# Side-chain preferences of a nanobody against shikimate kinase

A loop phenylalanine, offering both its ring and its backbone to a partner, distinguishes this site on shikimate kinase from Bacteroidota. Acidic residues and a partly hydrophobic helix lie nearby. All structures and binding effects described here are computed rather than measured.

Target sequence: MRIFIIGFMASGKTTIGKKLATKLNLPFIDLDKVIEEQQKTTIRLLIYEFGEERFRQIEKEALEIIIKQNENAVISAGGGTPCFFDNMEKMNASGITIYLEVDIPILVSRLANSKTDRPLIWGKSKSDLTAYAQSLLEKRNPFYNLAKHKISGKNLSADDIISLVGLKPKM

Starting nanobody: QVQLVESGGGLVQPRGSLRLSCAASGFTFSYYLMSWYRQAPGKEREMVSTISGGGSLTNYSDSVKGRFTISRDNAKNTVYLHMNSLKPEDTAVYYCNAGASPNSPWGQGTQVTVSS

The two are predicted to dock like this:
Amino acid sequence: MRIFIIGFMASGKTTIGKKLATKLNLPFIDLDKVIEEQQKTTIRLLIYEFGEERFRQIEKEALEIIIKQNENAVISAGGGTPCFFDNMEKMNASGITIYLEVDIPILVSRLANSKTDRPLIWGKSKSDLTAYAQSLLEKRNPFYNLAKHKISGKNLSADDIISLVGLKPKM
Amino acid sequence: QVQLVESGGGLVQPRGSLRLSCAASGFTFSYYLMSWYRQAPGKEREMVSTISGGGSLTNYSDSVKGRFTISRDNAKNTVYLHMNSLKPEDTAVYYCNAGASPNSPWGQGTQVTVSS
């Protein structure tokens, strides 16, 4: 059983995905971390050195390998992963896909306070972050909505996912 | 530089048909999901349809399901919107967009006007 957690940056995919994996006794895989480990560099430096299209090719290949090698896992995908190639189709064909939908003010607050290196938002003010998030989410939302399931709210949890999809072993 | 050029708009009678094209350049077209959006006067821009990079996964807004068909030709770097059974409420400027890259601009759009 593969479970893919998707959503905008700062939607809580990694935190919720880790908790979900623990509750289900499954491995947790962070696609971005797998890429960074395999490439021995950060995604920011990959994009800076080789461009976004080269990174998206690497991301596509890493996703395909993760699917092939892991029959049972919770997988957190990058915020852009669903928006390129046939990645969304491949995730839907191979597992359960869950879109974590979080309101823009919450996303912006998390991004403004985050210490995570996020190359697409580096150096932006809070008002610039709001405009950036509005514009980018407008473009990405159609692809996120291709997920099999959507959960919305301020305080999303692994238990909300378990209830939505009827997963075991909650009990 | 990324460019998206919409065309094929015009004035059409109710229940008529129209085909929109979006020519893309400045990026590797097959890497990107493509979307059509529309914006009527005084309304927010809304998603109309999406298509995956290989063309096998499509989605439509409820207002256009069964009437509109999205397709793409990766050899021509072009995405299409085939619109049938057009209604006055389909009157809008139609835009395409190339994936969710922050560097993907909005084009000028193409005006579709369905007479009442």

Numbering is sequential along each chain and follows no antibody scheme. Initially, the binder's CDR1 and CDR2 loops meet that phenylalanine, target Phe85, while CDR3 and the framework lie along target residues Tyr132 to Phe143. Each mutant is made from, and compared with, the best design so far, called the parent sequence.

## 1. L33Y

Binder Leu33, in CDR1, rests against target Cys83, Phe84 and Phe143. The predicted binding verdict for L33Y is steady, and the parent sequence stays. The mutant cannot be placed reliably on the target, so how the larger ring fits is unknown.

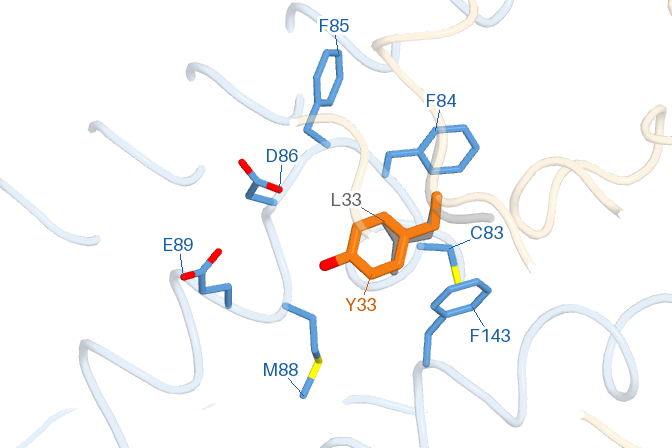
L33Y, with the old side chain gray, the new one orange, and target residues including Cys83, Phe84 and Phe143 blue. Dashes in these pictures mark polar contacts in a single prediction; the text follows the consensus of the predictions, so the two can differ.

## 2. L57K and A100G

Binder Leu57, in CDR2, contacts target Glu89 and Leu146. Ala100, in CDR3, touches target Cys83, Arg140 and Phe143, its backbone hydrogen-bonding to Arg140. With L57K and A100G in place, the binder is predicted to outbind the parent sequence by a wide margin, and both are carried forward.

Gly100 keeps only the hydrogen bond, and Lys57 just grazes Glu89. A positive charge near that acid may help, as may glycine's backbone freedom, but their contributions cannot be separated.

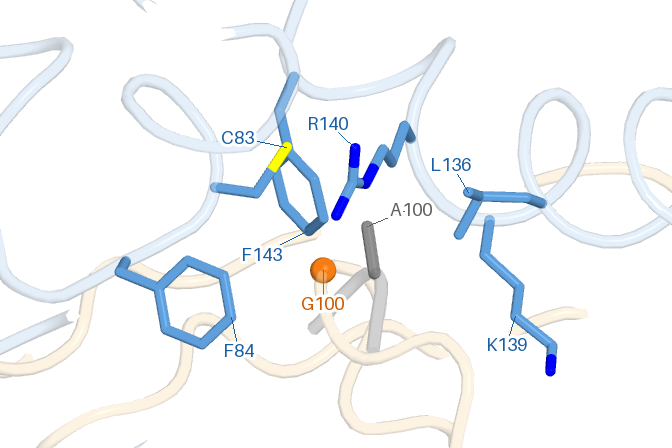
A100G beside target Cys83, Arg140 and Phe143.

## 3. N97G and G99A

In CDR3, binder Asn97 lies against target Lys139, while Gly99 skims target Lys139, Arg140 and Phe143. Predicted binding after N97G and G99A deteriorates, and neither is kept.

Ala99 meets Phe143, but Gly97 has no lasting contact, and binder Gly53 loses its backbone hydrogen bond with target Phe85. This loss in another loop suggests that the whole binder shifts.

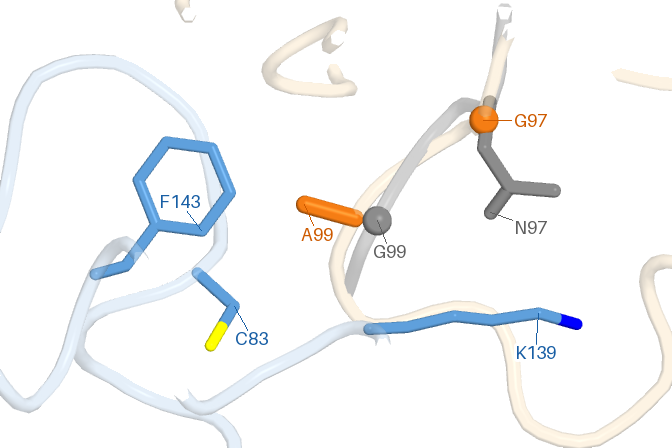
N97G and G99A with target Cys83, Lys139 and Phe143.

## 4. N59Y and S101V

Binder Asn59, in CDR2, touches target Leu146, and Ser101, in CDR3, brushes target Glu52, Phe84, Leu136 and Lys139. The computed verdict for N59Y with S101V is much weaker binding, so the pair is dropped.

Tyr59 still meets Leu146, Val101 finds no stable partner, and binder Ser52 gains a hydrogen bond to target Asp86. These contacts do not explain the decline.

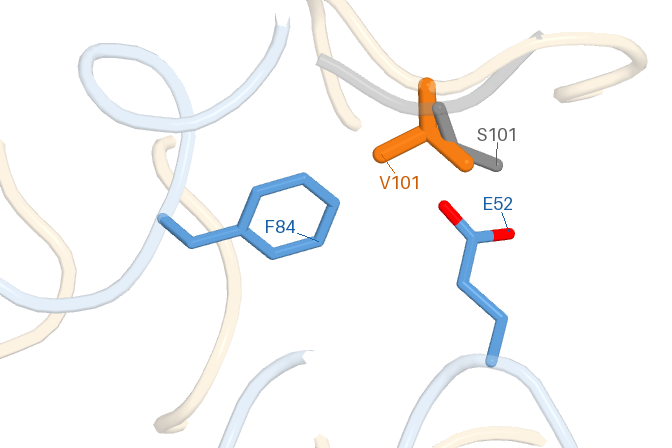
S101V near target Glu52 and Phe84.

## 5. F27N and S101H

Binder Phe27, in CDR1, only grazes target Glu53, and binder Ser101 has the light contacts just described. With F27N and S101H in place, the binder is predicted to fall far short of the parent sequence, which stands.

No dependable model of the complex emerges. Both mutants that enlarge Ser101 fare badly, hinting at limited room, although each carries another substitution.

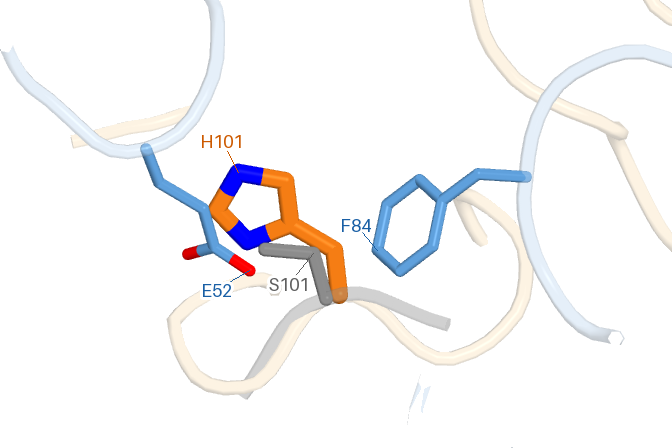
S101H near target Glu52 and Phe84.

## 6. Y31W and L33F

Binder Tyr31, in CDR1, lies against target Glu53 and Phe85 and pairs backbones with the latter. Binder Leu33 contacts target Cys83, Phe84, Phe85 and Phe143. Modelled binding after Y31W and L33F deteriorates sharply, and both are discarded.

The mutant's placement is uncertain. Since tyrosine at position 33 is roughly neutral, tryptophan is the likelier cause, though it is not tested alone.

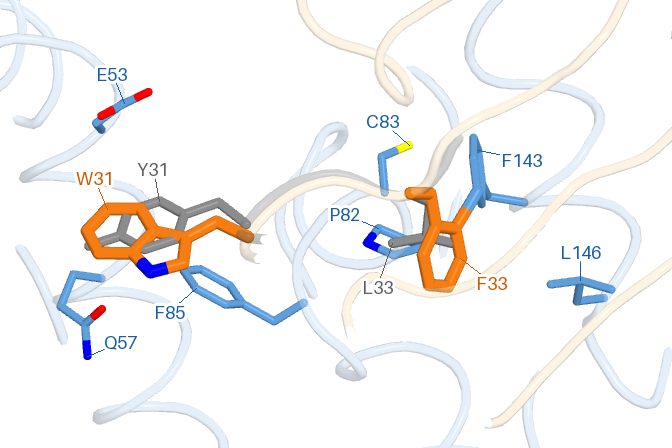
Y31W and L33F among target Glu53, Gln57, Cys83, Phe85 and Phe143.

## 7. Y31K and G99H

Binder Tyr31 spans target Glu53 and Phe85, while binder Gly99 lightly meets target Lys139, Arg140 and Phe143. The predicted verdict for Y31K with G99H is greatly worsened binding, leaving the parent sequence unchanged.

The new contacts cannot be assigned reliably. Lysine may be a poor replacement for a flat ring despite the nearby acid, or histidine may crowd the target helix.

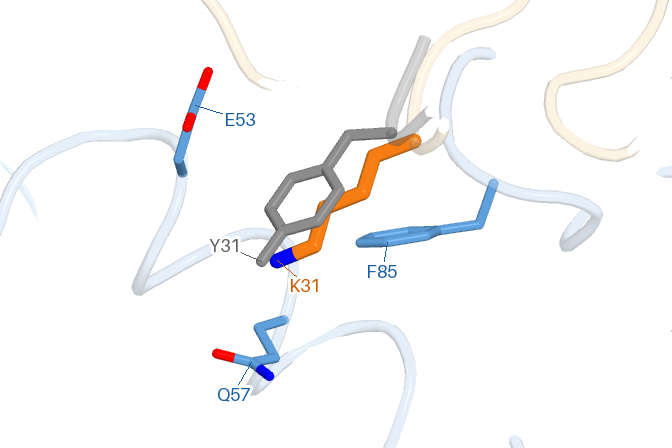
Y31K, with the mutant laid onto the earlier design's pose, beside target Glu53, Gln57 and Phe85.

## 8. G53L and N97L

Binder Gly53, in CDR2, hydrogen-bonds backbone to backbone with target Phe85, and binder Asn97 contacts target Lys139. With G53L and N97L in place, the binder is expected to underperform the parent sequence severely, and neither is retained.

Leu97 still touches Lys139, but Leu53 presses on target Phe85 and Asp86 without the backbone bond. Despite gains at binder Tyr37 and Ser101, binder Tyr31 loses its packing against target Glu53, and binder Leu33 leaves target Cys83 and Phe84. A side chain at position 53 plausibly wedges the loops apart.

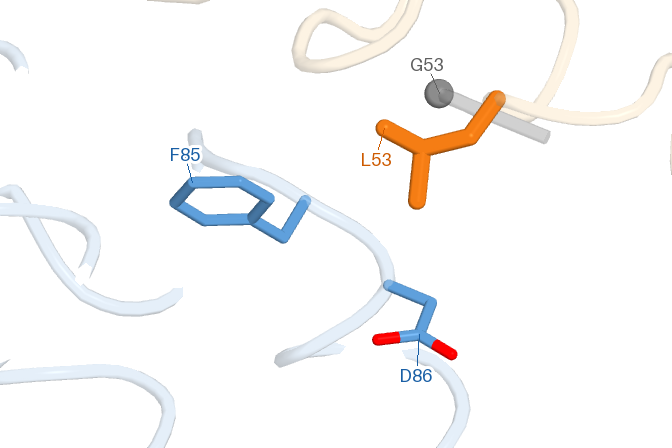
G53L beside target Phe85 and Asp86.

## 9. G54S and P102I

Binder Gly54, in CDR2, hydrogen-bonds through its backbone to target Asp86, while Pro102, in CDR3, rests on target Tyr132 and Leu136. Predicted binding after G54S and P102I improves, and this mutant becomes the parent sequence.

Ser54 adds a side-chain hydrogen bond to Asp86, which now also bonds to binder Ser52 and the Gly53 backbone. Ile102 meets target Glu52. Surrounding the carboxylate with donors is a plausible source of the gain, though isoleucine may contribute.

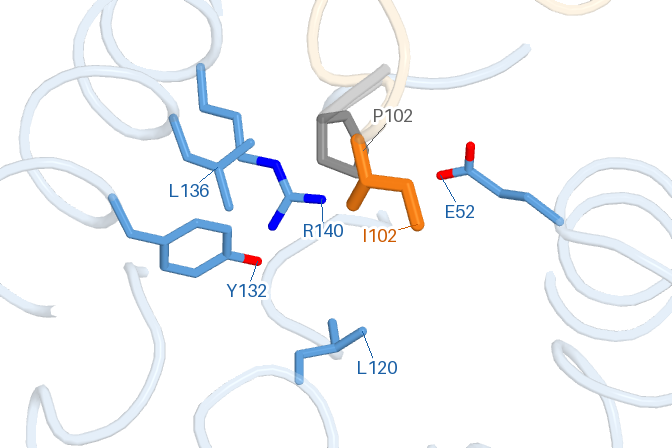
P102I among target Glu52, Leu120, Tyr132 and Leu136.

## 10. L33A

Binder Leu33 sits against target Cys83, Phe84, Phe85 and Phe143. The computed verdict for L33A is improved binding, and the substitution is carried forward.

Ala33 keeps the Phe143 contact and forms a hydrogen bond between its backbone and that of Cys83. Binder Tyr37 gains contacts with target Lys139 and Pro142, and binder Ser52 settles against target Asp86, while binder Ile102 leaves target Glu52. The shorter side chain probably lets the main chains approach more closely.

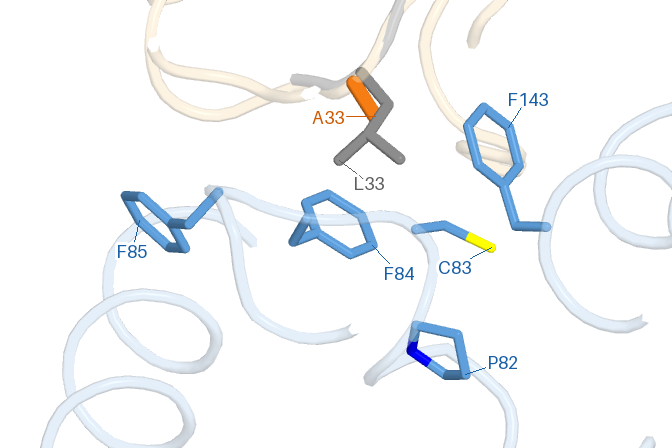
L33A with target Cys83, Phe84, Phe85 and Phe143.

## 11. K57Y and G100L

Binder Lys57 now lies against target Glu89, and the binder's Gly100 backbone bonds to target Arg140. With K57Y and G100L in place, the binder is predicted to match the parent sequence, which is retained.

Tyr57 keeps the Glu89 contact, while Leu100 only skims target Leu136 and Arg140. Binder Gly99 takes over the Arg140 bond and Ser101 bonds to target Arg56 and Tyr132, but binder Ile102 loses its current contacts with target Leu120, Tyr132 and Leu136. CDR3 apparently rearranges, with gains offsetting losses.

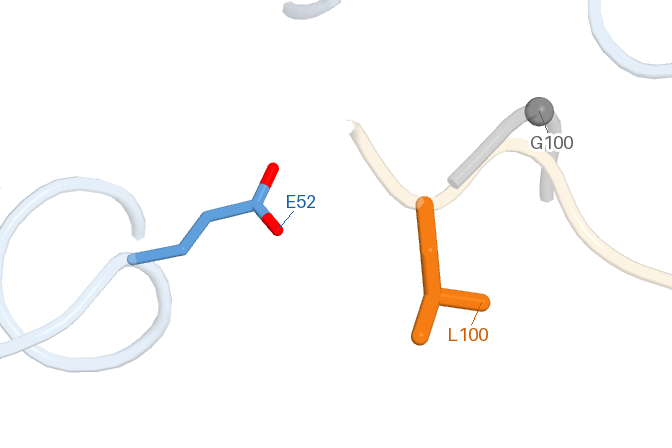
G100L near target Glu52, with the old binder laid onto the new pose.

## 12. S52F and G53F

Binder Ser52 and Gly53 hydrogen-bond to target Asp86, and Gly53 also pairs with the backbone of target Phe85. Modelled binding after S52F and G53F deteriorates greatly, and both are dropped.

Binder Phe52 reaches target Glu89 and Leu146, and binder Phe53 covers target Phe85 and Asp86. The original hydrogen bonds vanish, along with those from binder Ser54 to target Asp86 and binder Ala33 to target Cys83. Aromatic bulk seems to displace a close polar fit.

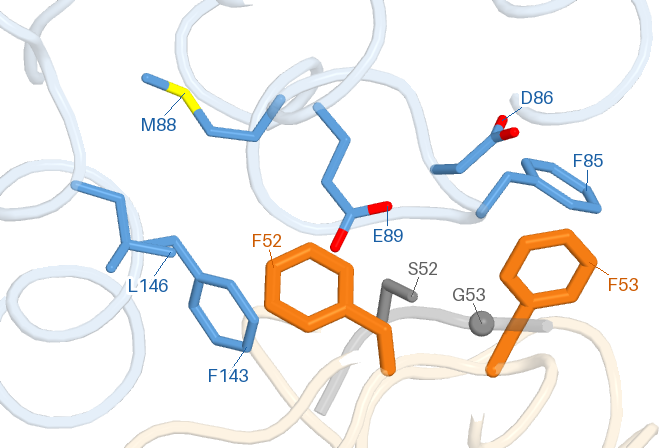
S52F and G53F with target Phe85, Asp86, Glu89 and Leu146.

## 13. F27L

Binder Phe27 makes only glancing contact with target Glu53. The predicted verdict for F27L is essentially unchanged binding, so phenylalanine stays.

Leu27 is equally peripheral, which probably explains the tolerance. Binder Ile102 exchanges target Tyr132 and Leu136 for Glu52, suggesting a mobile CDR3 tip.

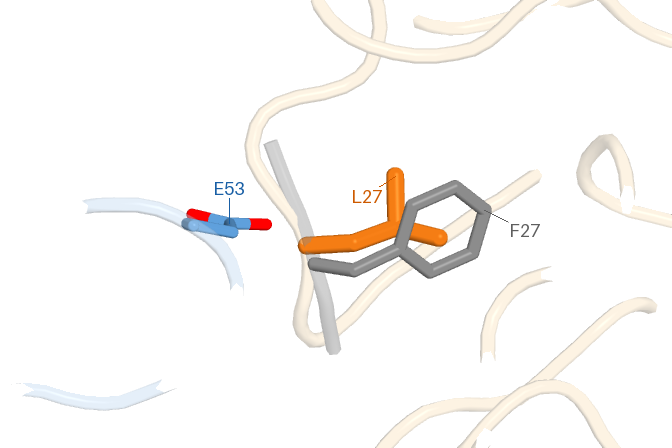
F27L beside target Glu53.

## 14. S52A

Binder Ser52 touches target Asp86 and hydrogen-bonds to it. With S52A in place, the binder is expected to perform about as well as the parent sequence, and serine is kept.

Ala52 preserves the contact without the bond. The hydroxyl thus seems dispensable, perhaps because neighbouring donors already satisfy the carboxylate.

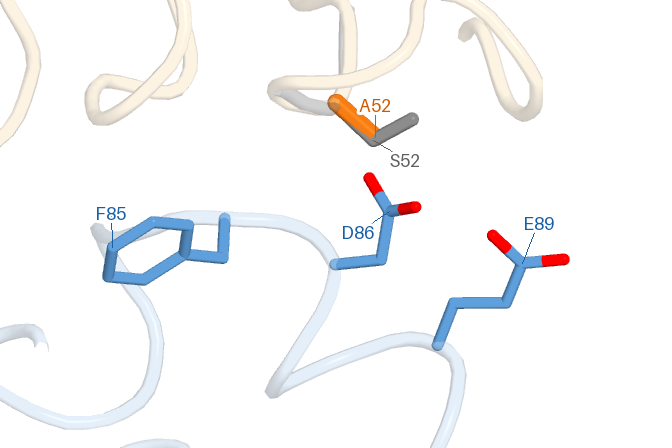
S52A with target Phe85, Asp86 and Glu89.

## 15. F27R and Y32W

Binder Phe27 brushes target Glu53, whereas Tyr32, also in CDR1, hydrogen-bonds to that acid and lies against both it and target Phe84. Predicted binding after F27R and Y32W deteriorates, and neither is adopted.

Arg27 remains marginal, and Trp32 keeps only Phe84. Binder Thr28 loses its bonds to Glu53, and binder Tyr31 trades its bond to target Gln57 for contact with target Arg56 and Phe84. Tryptophan, larger and lacking the hydroxyl, may disrupt this polar network, although arginine's role is not excluded.

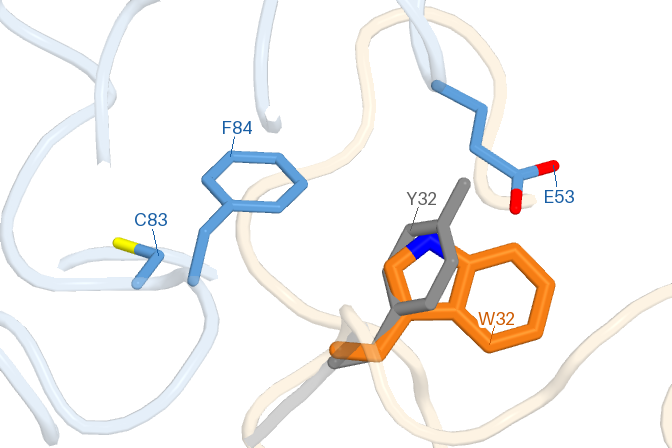
Y32W beside target Glu53, Cys83 and Phe84.

## 16. G53L and S56F

In CDR2, binder Gly53 bonds to target Phe85 and Asp86, and binder Ser56 to target Glu89. The computed verdict for G53L with S56F is far weaker binding, and the parent sequence stands.

Leu53 retains packing alone, and Phe56 has no persistent contact. Binder Ser52 leaves Asp86, and binder Ala33 loses its bond to target Cys83. Obstruction at position 53 is again plausible, possibly compounded by losing the Ser56 hydroxyl.

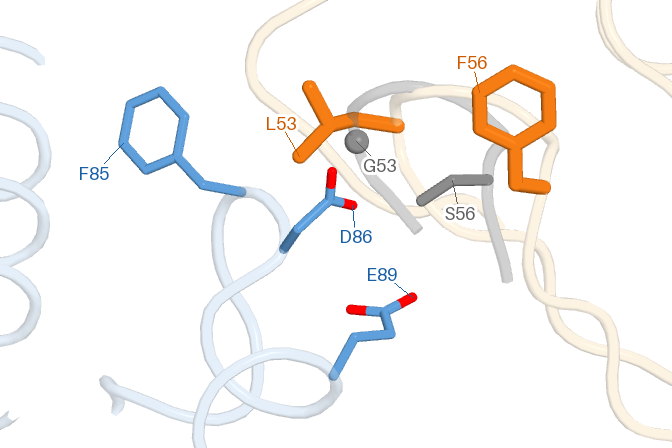
G53L and S56F with target Phe85, Asp86 and Glu89.

## What the target asks of a binder

The best design overall is mutant 10, carrying L33A, G54S, L57K, A100G and P102I. Its interface is modelled with confidence, and its predicted binding far exceeds that of the starting nanobody.

Final sequence: QVQLVESGGGLVQPRGSLRLSCAASGFTFSYYAMSWYRQAPGKEREMVSTISGSGSKTNYSDSVKGRFTISRDNAKNTVYLHMNSLKPEDTAVYYCNAGGSINSPWGQGTQVTVSS

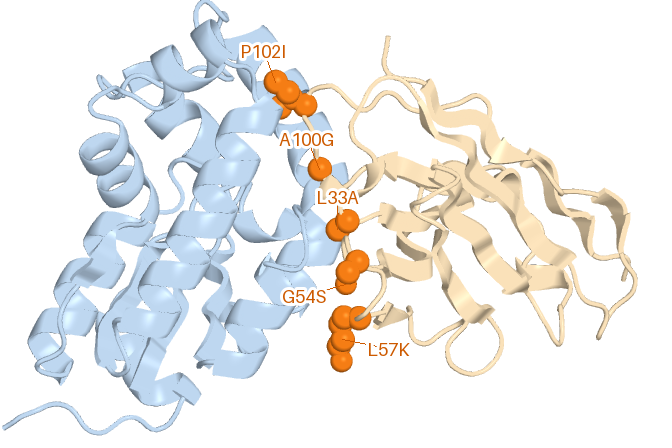
The whole final complex, with the target pale blue, the binder pale orange and side chains that differ from the start as orange spheres.

The predictions favor close backbone contact with the target loop from Cys83 to Asp86, made by small binder residues: alanine at 33, glycine at 53, serine at 54, and serine or alanine at 52. They also favor keeping binder Thr28, Tyr31 and Tyr32 around target Glu53, and binder Ser56 as a donor to target Glu89. Framework Tyr37, Arg45, Met47 and Trp106, never varied here, supply packing and polar contacts along the target helix, including a salt bridge from Arg45 to target Glu138.

Other binder positions appear more permissive: 27 accepts leucine, 57 and 100 jointly accept tyrosine and leucine, and Ile102 shifts between partners. The predictions disfavor mutants that replace Tyr31 or Tyr32, enlarge Gly99 or Ser101, or, most consistently, put bulk at Gly53, although each of these cautions rests on paired substitutions.